User: The target is ribosome-binding factor A from Carboxydothermus hydrogenoformans.

Target sequence: MRVLASHKHERTAQAIKEAVAAIISREVKDPRLGFVSVTKVDLARDLSQAKIYISVYGSEEDKKNSFIALNSAKGFIKGELASRVRLRIMPELYFVEDPSIEYGARIMEILEGLKKEAGENESES

Starting minibinder: ESPPERLARRLVEAWEKMMREFLQQALDYIKMKKASKEESKKILDWVKNHYLKSKKFVKEVVKEILSQ

Structure prediction before any mutation:
């Protein structure tokens, strides 16, 4: 039961990540927005908040301008998200810079998750 | 396929998915903004550099997994 709830939570976070990435890359037309990549979504267990981790191409000025654009578009993004992902409640969105340019931290997160799954699949009883 | 080999294969698959998503986001941006050839090349080079650096790191991790 708890494992199934955790899988639903992870699927919901992934759905939000994919939807937000598509909305940002295809529908946010603010000229202050440069190229950004949605790298991770950290969804609160109660769905009250979602941290949207963003990797931003460009200078520090480009990054600052991109975050201004994203925060200005937050209402639009929430509206689009509601039509694309079935949620009991709409989480408050927080755009957070992801400094992980080398992806090493992400790779280690993936590895740890895979090790946990391998441990959970072992015959134990 | 041994348990270490399965773990290594799954790591590579997850990493490849992550890199495809990254590339797709770059391509979507280039299309939406009608980026110039020069801007597109800079963005795609940035994506490529991330891919190459992360591939090198993944190879090191795979080597470690398989040495156990």
């Amino acid at each position: 039961m708890r494992v199934l709830a955790s899988h639903k939570h992870e699927r919901t976070a992934q759905a939000i990540k994919e939807a937000v990435a598509a909305i940002i890359s295809r529908e946010v037309k603010d000229p202050r927005l440069g190229f950004v990549s949605v790298t991770k979504v950290d969804l609160a267990r109660d769905l009250s908040q979602a941290k949207i981790y963003i990797s931003v191409y460009g200078s520090e000025e480009d990054k600052k301008n991109s975050f201004i654009a994203l925060n200005s578009a937050k209402g639009f993004i929430k509206g689009e998200l509601a039509s694309r992902v079935r949620l009991r409640i709409m989480p408050e969105l927080y755009f957070v810079e992801d400094p992980s340019i080398e992806y090493g931290a992400r790779i280690m997160e993936i590895l740890e998750g895979l090790k946990k799954e391998a441990g959970e699949n072992e015959s134990e009883s | 396929e041994s348990p270490p080999e399965r773990l290594a294969r799954r790591l590579v698959e997850a990493w490849e998915k992550m890199m495809r998503e990254f590339l797709q986001q770059a391509l979507d941006y280039i299309k939406m903004k009608k980026a110039s050839k020069e801007e597109s090349k800079k963005i795609l080079d940035w994506v490529k550099n991330h891919y190459l650096k992360s591939k090198k790191f993944v190879k090191e991790v795979v080597k470690e997994i398989l040495s156990q």

Advisor: All structures and outcomes here are computed predictions about the interface, not measurements.

User: Does Glu60→Lys bring about stronger binding than the starting design?

Advisor: No, predicted binding is about equal. Neither side chain at this position in the binder's second helix keeps contact with the target, so the start remains the incumbent.

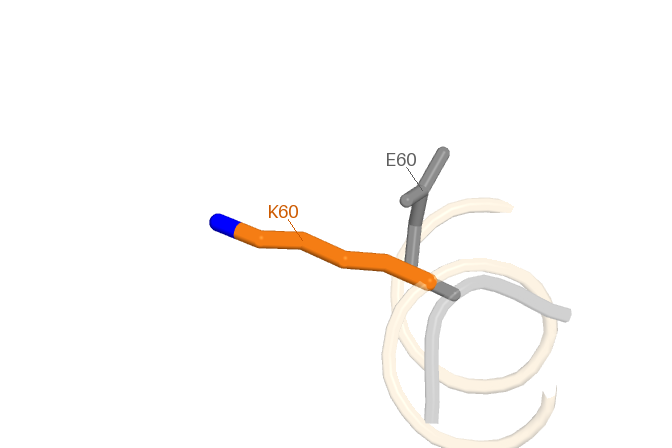
Glu60→Lys has no target residue close enough to draw; close-ups show old side chains gray, new ones orange and target residues blue. Each close-up shows one of several predicted models, with close polar atoms joined by dashes; the discussion ignores those that don't recur across predictions.

User: If Glu21→Arg were built, would it beat the incumbent?

Advisor: Probably not; it is predicted to fall short. Glu21, in the first helix, forms a salt bridge with target Lys17. Arginine yields no reliable pose, plausibly because it turns that attraction into repulsion.

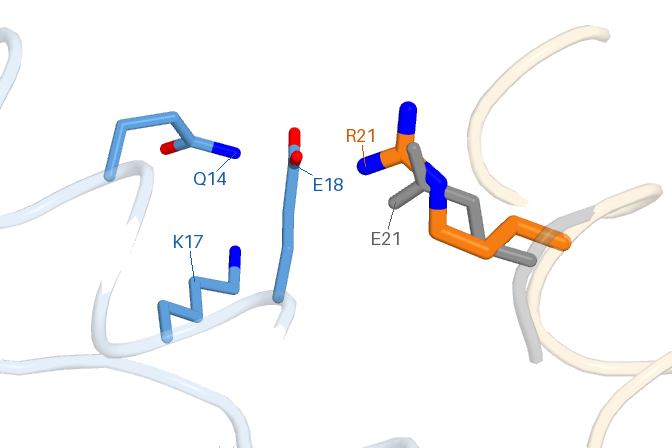
Glu21→Arg is shown with target Gln14, Lys17 and Glu18.

User: Does Phe22→Met make the binder stick better?

Advisor: Yes, predicted binding improves, making this the incumbent. In the first helix, phenylalanine touches target Phe35 and Ser37, while methionine keeps only Ser37. However, binder Leu11 gains target Ile107, and binder Glu21 hydrogen-bonds to target Gln14. The flexible side chain may let the helix settle better.

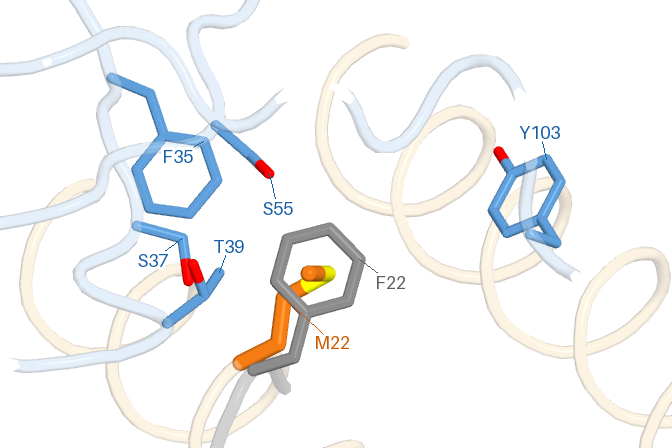
Phe22→Met appears with target Phe35, Ser37 and Tyr103.

User: Does Tyr29→Phe + Ile43→Glu favor or disfavor binding?

Advisor: It strongly disfavors predicted binding. Tyr29 in the first helix and Ile43 in the second both rest against target Phe35, and the variant has no dependable pose. A charge beside that ring could be costly, but the lost tyrosine hydroxyl may also matter.

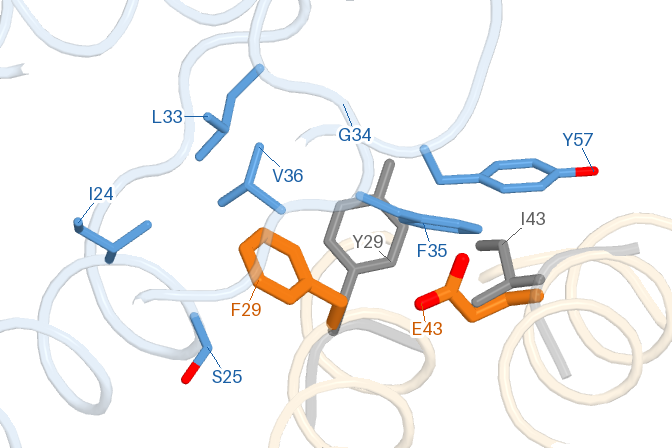
Tyr29→Phe + Ile43→Glu is drawn with target Gly34, Phe35 and Tyr57.

User: Does Gln25→Leu + Ile43→Ala undermine what the incumbent does well?

Advisor: Yes, predicted binding falls sharply. Gln25, in the first helix, hydrogen-bonds to target Ser37 and the Val38 backbone, which leucine's side chain cannot do. Alanine offers less surface to target Phe35 and Tyr57. No trustworthy pose emerges, and either replacement could be responsible.

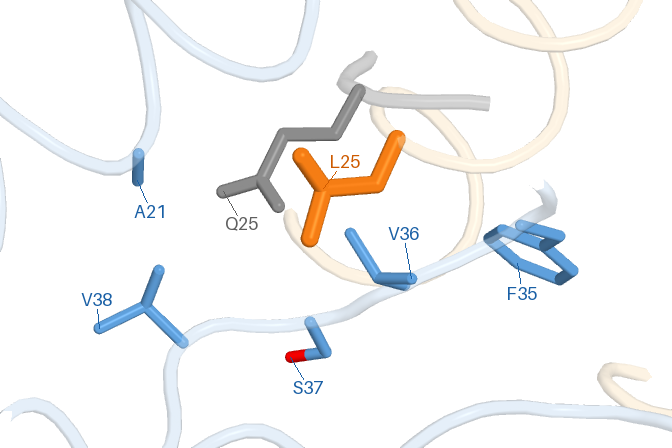
Gln25→Leu is shown with target Ala21, Ser37 and Val38.

User: Does Lys33→Gln bring stronger binding?

Advisor: No, predicted binding matches the incumbent's. Lys33, in the first helix, only grazes the target's Val28–Asp30 loop. Glutamine hydrogen-bonds to the backbone of target Ser25 and Val28, but without a clear gain, so it is not kept at this step.

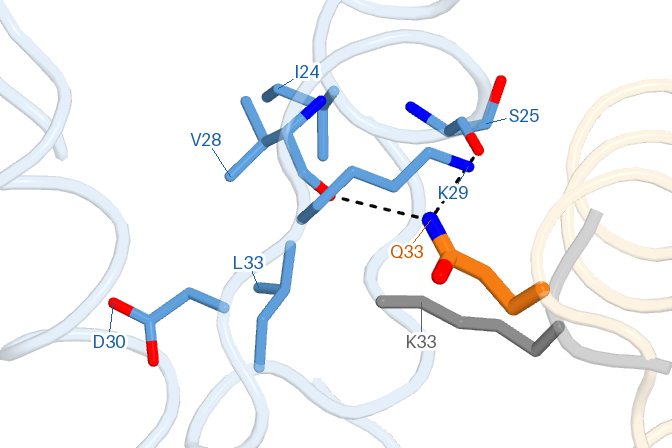
Lys33→Gln appears with target Ser25, Val28 and Asp30.

User: Would Tyr29→Leu + Lys53→Ser beat the incumbent?

Advisor: Probably not; modelled binding weakens. Leucine keeps target Phe35 but trades Gly34 for Ser25 and Val36, while second-helix position 53 still touches target Tyr103. Binder Gln25 and Ala26 lose Phe35, and Gln25 loses its Ser37 hydrogen bond. That disturbance may explain the drop, though neither replacement is isolated.

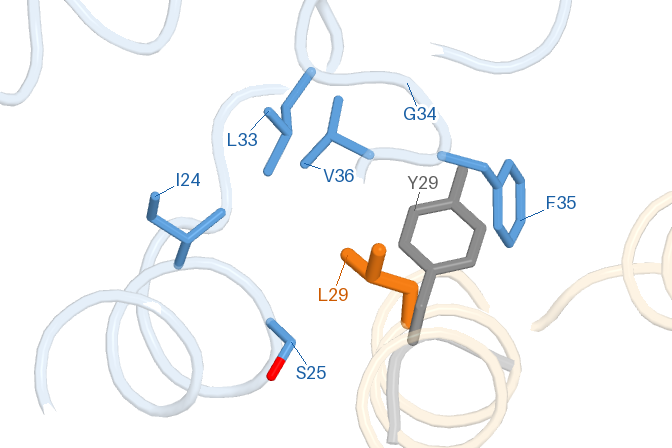
Tyr29→Leu is drawn with target Ser25, Phe35 and Val36.

User: Does Ile43→Leu + Phe57→Met improve the grip?

Advisor: No, predicted binding worsens. Both second-helix positions keep their target partners: Phe35 and Tyr57 for position 43, Tyr103 and Gly104 for position 57. Binder Glu21 loses its bond to target Gln14, but the contacts otherwise explain little.

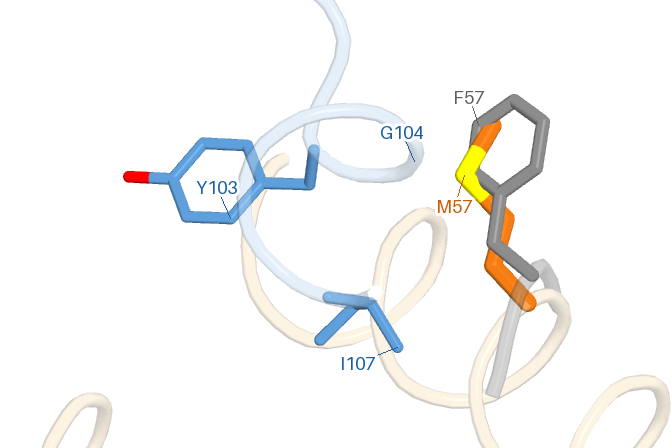
Phe57→Met is shown with target Tyr103, Gly104 and Ile107.

User: Does Trp46→Tyr favor or disfavor binding?

Advisor: Neither, by prediction, so tryptophan stays. From the second helix, it covers target Phe35, Ser55, Val56 and Tyr57. The smaller tyrosine keeps both aromatic partners and hydrogen-bonds to Ser55, perhaps compensating for losing Val56.

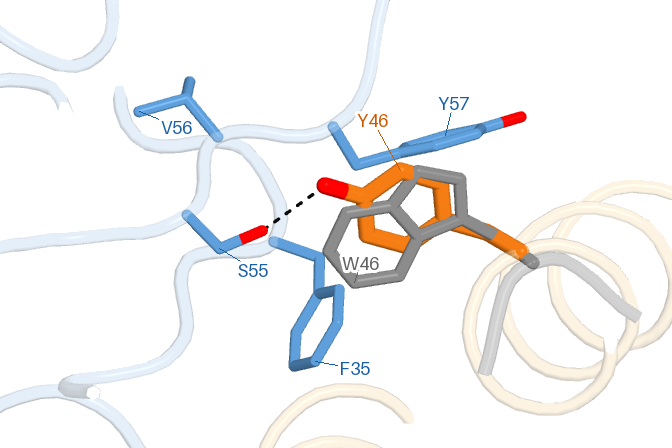
Trp46→Tyr appears with target Phe35, Ser55, Val56 and Tyr57.

User: Does Gln25→Met undermine the incumbent?

Advisor: Yes, predicted binding weakens. Methionine nestles among target Ala21, Ile24, Ser25, Ser37 and Val38, but loses Phe35 and both of glutamine's hydrogen bonds. Nonpolar contact apparently cannot substitute for an amide pairing with this target strand.

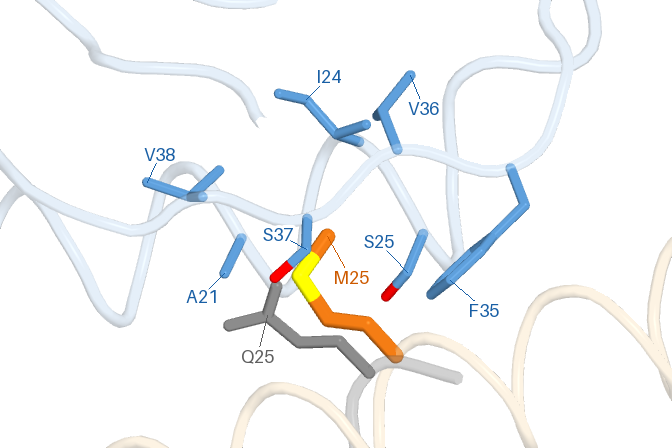
Gln25→Met is drawn with target Ala21, Ile24, Ser37 and Val38.

User: Does Phe57→Val strengthen binding?

Advisor: No, computed binding is about the same. Valine keeps target Gly104 and exchanges Tyr103 for Ile107, suggesting that a ring is dispensable here.

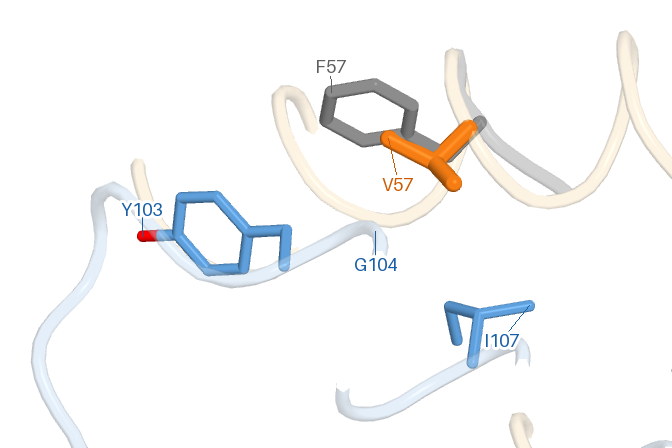
Phe57→Val is shown with target Tyr103, Gly104 and Ile107.

User: Would Phe57→Leu beat the incumbent?

Advisor: Probably not; they are predicted to be even. Leucine touches only target Tyr103, and binder Leu11 loses target Ile107. The position seems tolerant of different hydrophobic shapes, and phenylalanine stays.

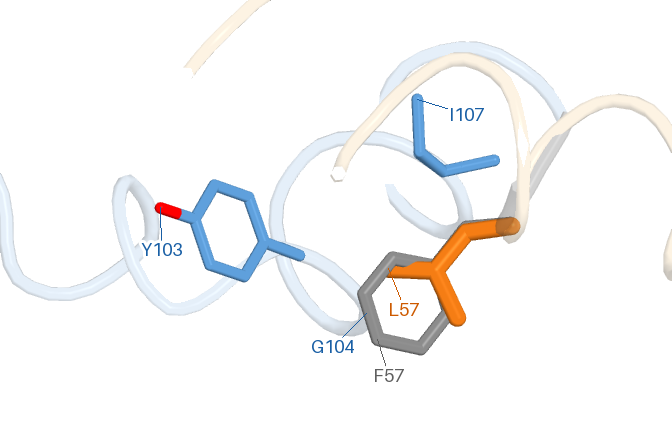
Phe57→Leu appears with target Tyr103, Gly104 and Ile107.

User: Does Lys33→Gln + His50→Leu make the binder stick better?

Advisor: Yes, predicted binding improves, and both enter the incumbent. Gln33 again bonds to the backbone of target Ser25 and Val28. In the second helix, Leu50 gives up histidine's hydrogen bond to target Tyr103 and leans against Glu102. Binder Met18 gains target Ile101, and the binder's Met32 backbone bonds to target Lys29. Since Gln33 alone is neutral, the gain likely needs leucine, alone or in combination.

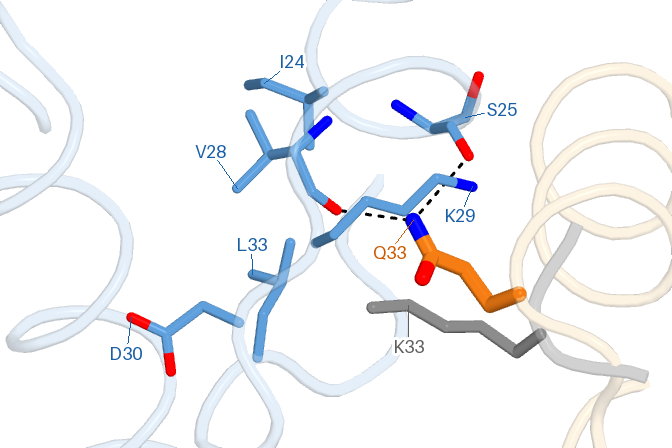
Lys33→Gln is drawn with target Ser25, Val28 and Lys29.

User: Does Gln33→Asn + Leu50→His favor or disfavor binding?

Advisor: It disfavors predicted binding. The shorter asparagine loses both backbone bonds, and histidine returns to target Tyr103. Binder Leu11 and Met18 lose target Leu114 and Ile101, respectively. This fits the preceding step, without separating the two positions.

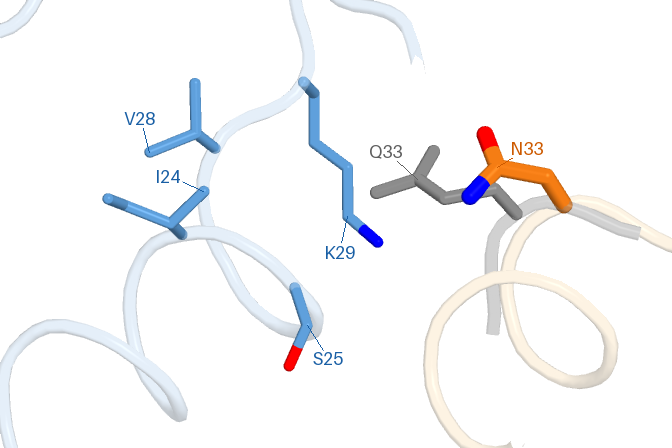
Gln33→Asn is shown with target Ser25 and Val28.

User: Does Trp46→Tyr undermine the present incumbent?

Advisor: Yes, predicted binding is far weaker. Tyrosine keeps target Phe35 and Tyr57 but loses Val56 and Ser55, this time with no compensating hydrogen bond to Ser55. Binder Gln33 also loses its bond to target Ser25. A replacement tolerated in one design can evidently be costly in another.

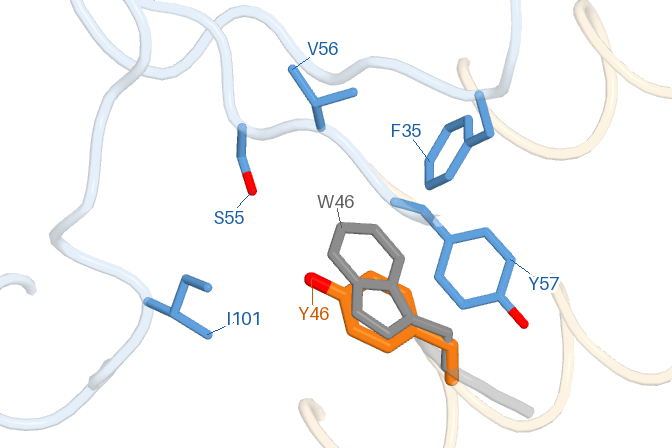
Trp46→Tyr appears with target Phe35, Ser55, Val56 and Tyr57.

User: Does Met32→Phe bring stronger binding?

Advisor: Yes, stronger binding is predicted, giving a new incumbent. Both first-helix residues lie against target Arg26 and bond to target Lys29 through their backbone. The unchanged contacts don't explain the gain, though an aromatic face may suit arginine's flat, positive group.

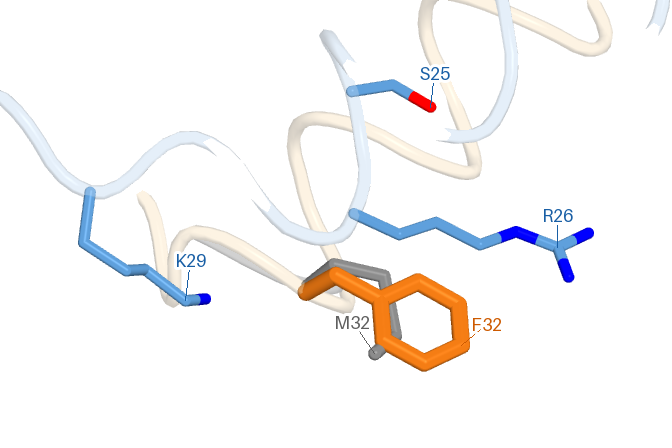
Met32→Phe is drawn with target Ser25, Arg26 and Lys29.

User: Would Phe32→Lys beat the incumbent?

Advisor: Probably not; it is predicted to fall far short. Lysine still touches target Arg26, likely bringing like charges together. The backbone bond to target Lys29 disappears, as does binder Tyr29's bond to the target's Leu33 backbone.

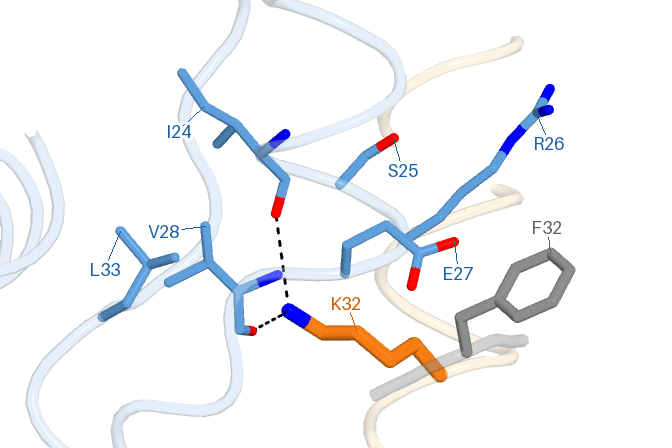
Phe32→Lys is shown with target Ser25, Arg26 and Val28.

User: Does Gln25→Ser improve the grip?

Advisor: No, predicted binding worsens. Serine touches only target Phe35 and makes neither of glutamine's hydrogen bonds, while binder Trp46 loses target Ser55 and Val56. Together with the methionine result, this suggests the position needs both reach and polarity.

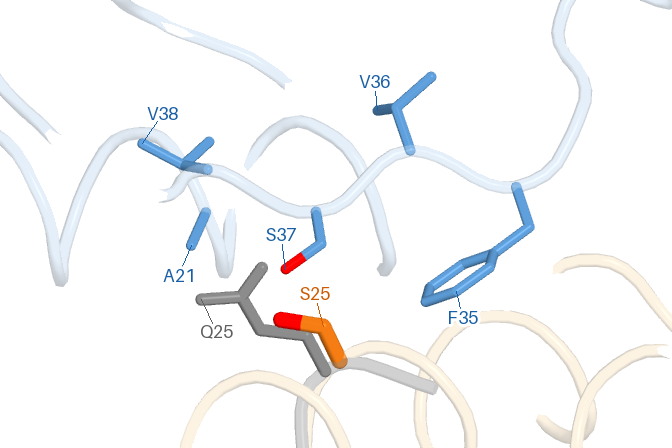
Gln25→Ser appears with target Phe35, Ser37 and Val38.

User: Does Leu50→Met + Ile65→Val favor or disfavor binding?

Advisor: Neither, by prediction, so the incumbent stands. Leu50 by now rests against target Tyr103, whereas methionine finds no steady partner. Late in the second helix, valine meets target Leu111, which isoleucine only brushes. The effects may be small or may cancel.

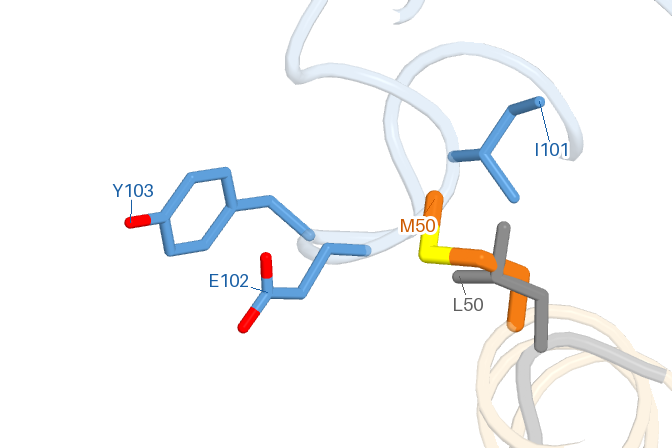
Leu50→Met is drawn with target Ile101, Glu102 and Tyr103.

User: Which design is best overall?

Advisor: The one carrying Phe22→Met + Met32→Phe + Lys33→Gln + His50→Leu, which has a confidently modelled interface and is predicted to bind far better than the start.

Final sequence: ESPPERLARRLVEAWEKMMREMLQQALDYIKFQKASKEESKKILDWVKNLYLKSKKFVKEVVKEILSQ

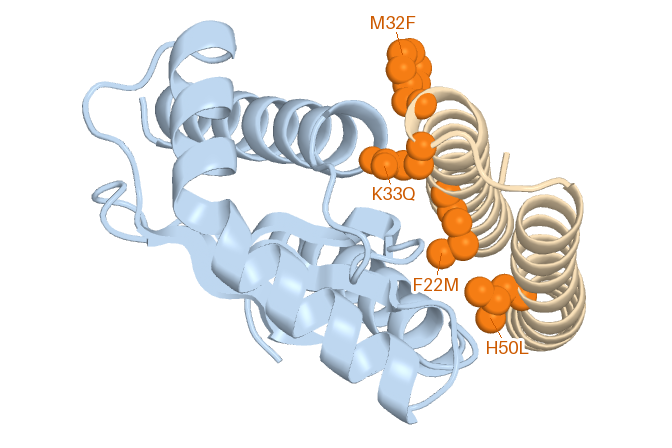
The final complex shows the target in pale blue, the binder in pale orange and the changed side chains as orange spheres.

User: What does this target want from a binder?

Advisor: The predictions favor hydrophobic cover over two patches. Binder Ala26, Tyr29, Ile43 and Trp46 surround target Phe35, with tryptophan the safer choice at 46. Binder Leu7, Leu11, Trp15 and Phe57 line the target helix bearing Ile107 and Leu111; the first three are untested, while 57 accepts valine or leucine. Methionine at 22 and leucine at 50 sit beside target Tyr103.

They also favor well-placed polar groups on the binder: glutamine at 25 for target Ser37 and Val38, glutamate at 21 for target Lys17, and possibly glutamine at 33 for the target backbone. Binder position 32 does best with an aromatic ring against target Arg26.

They disfavor positive charge at binder positions 21 and 32, and shortening Gln25 or making it nonpolar. Changing Tyr29 or Ile43 also looks risky, although that evidence comes only from paired replacements.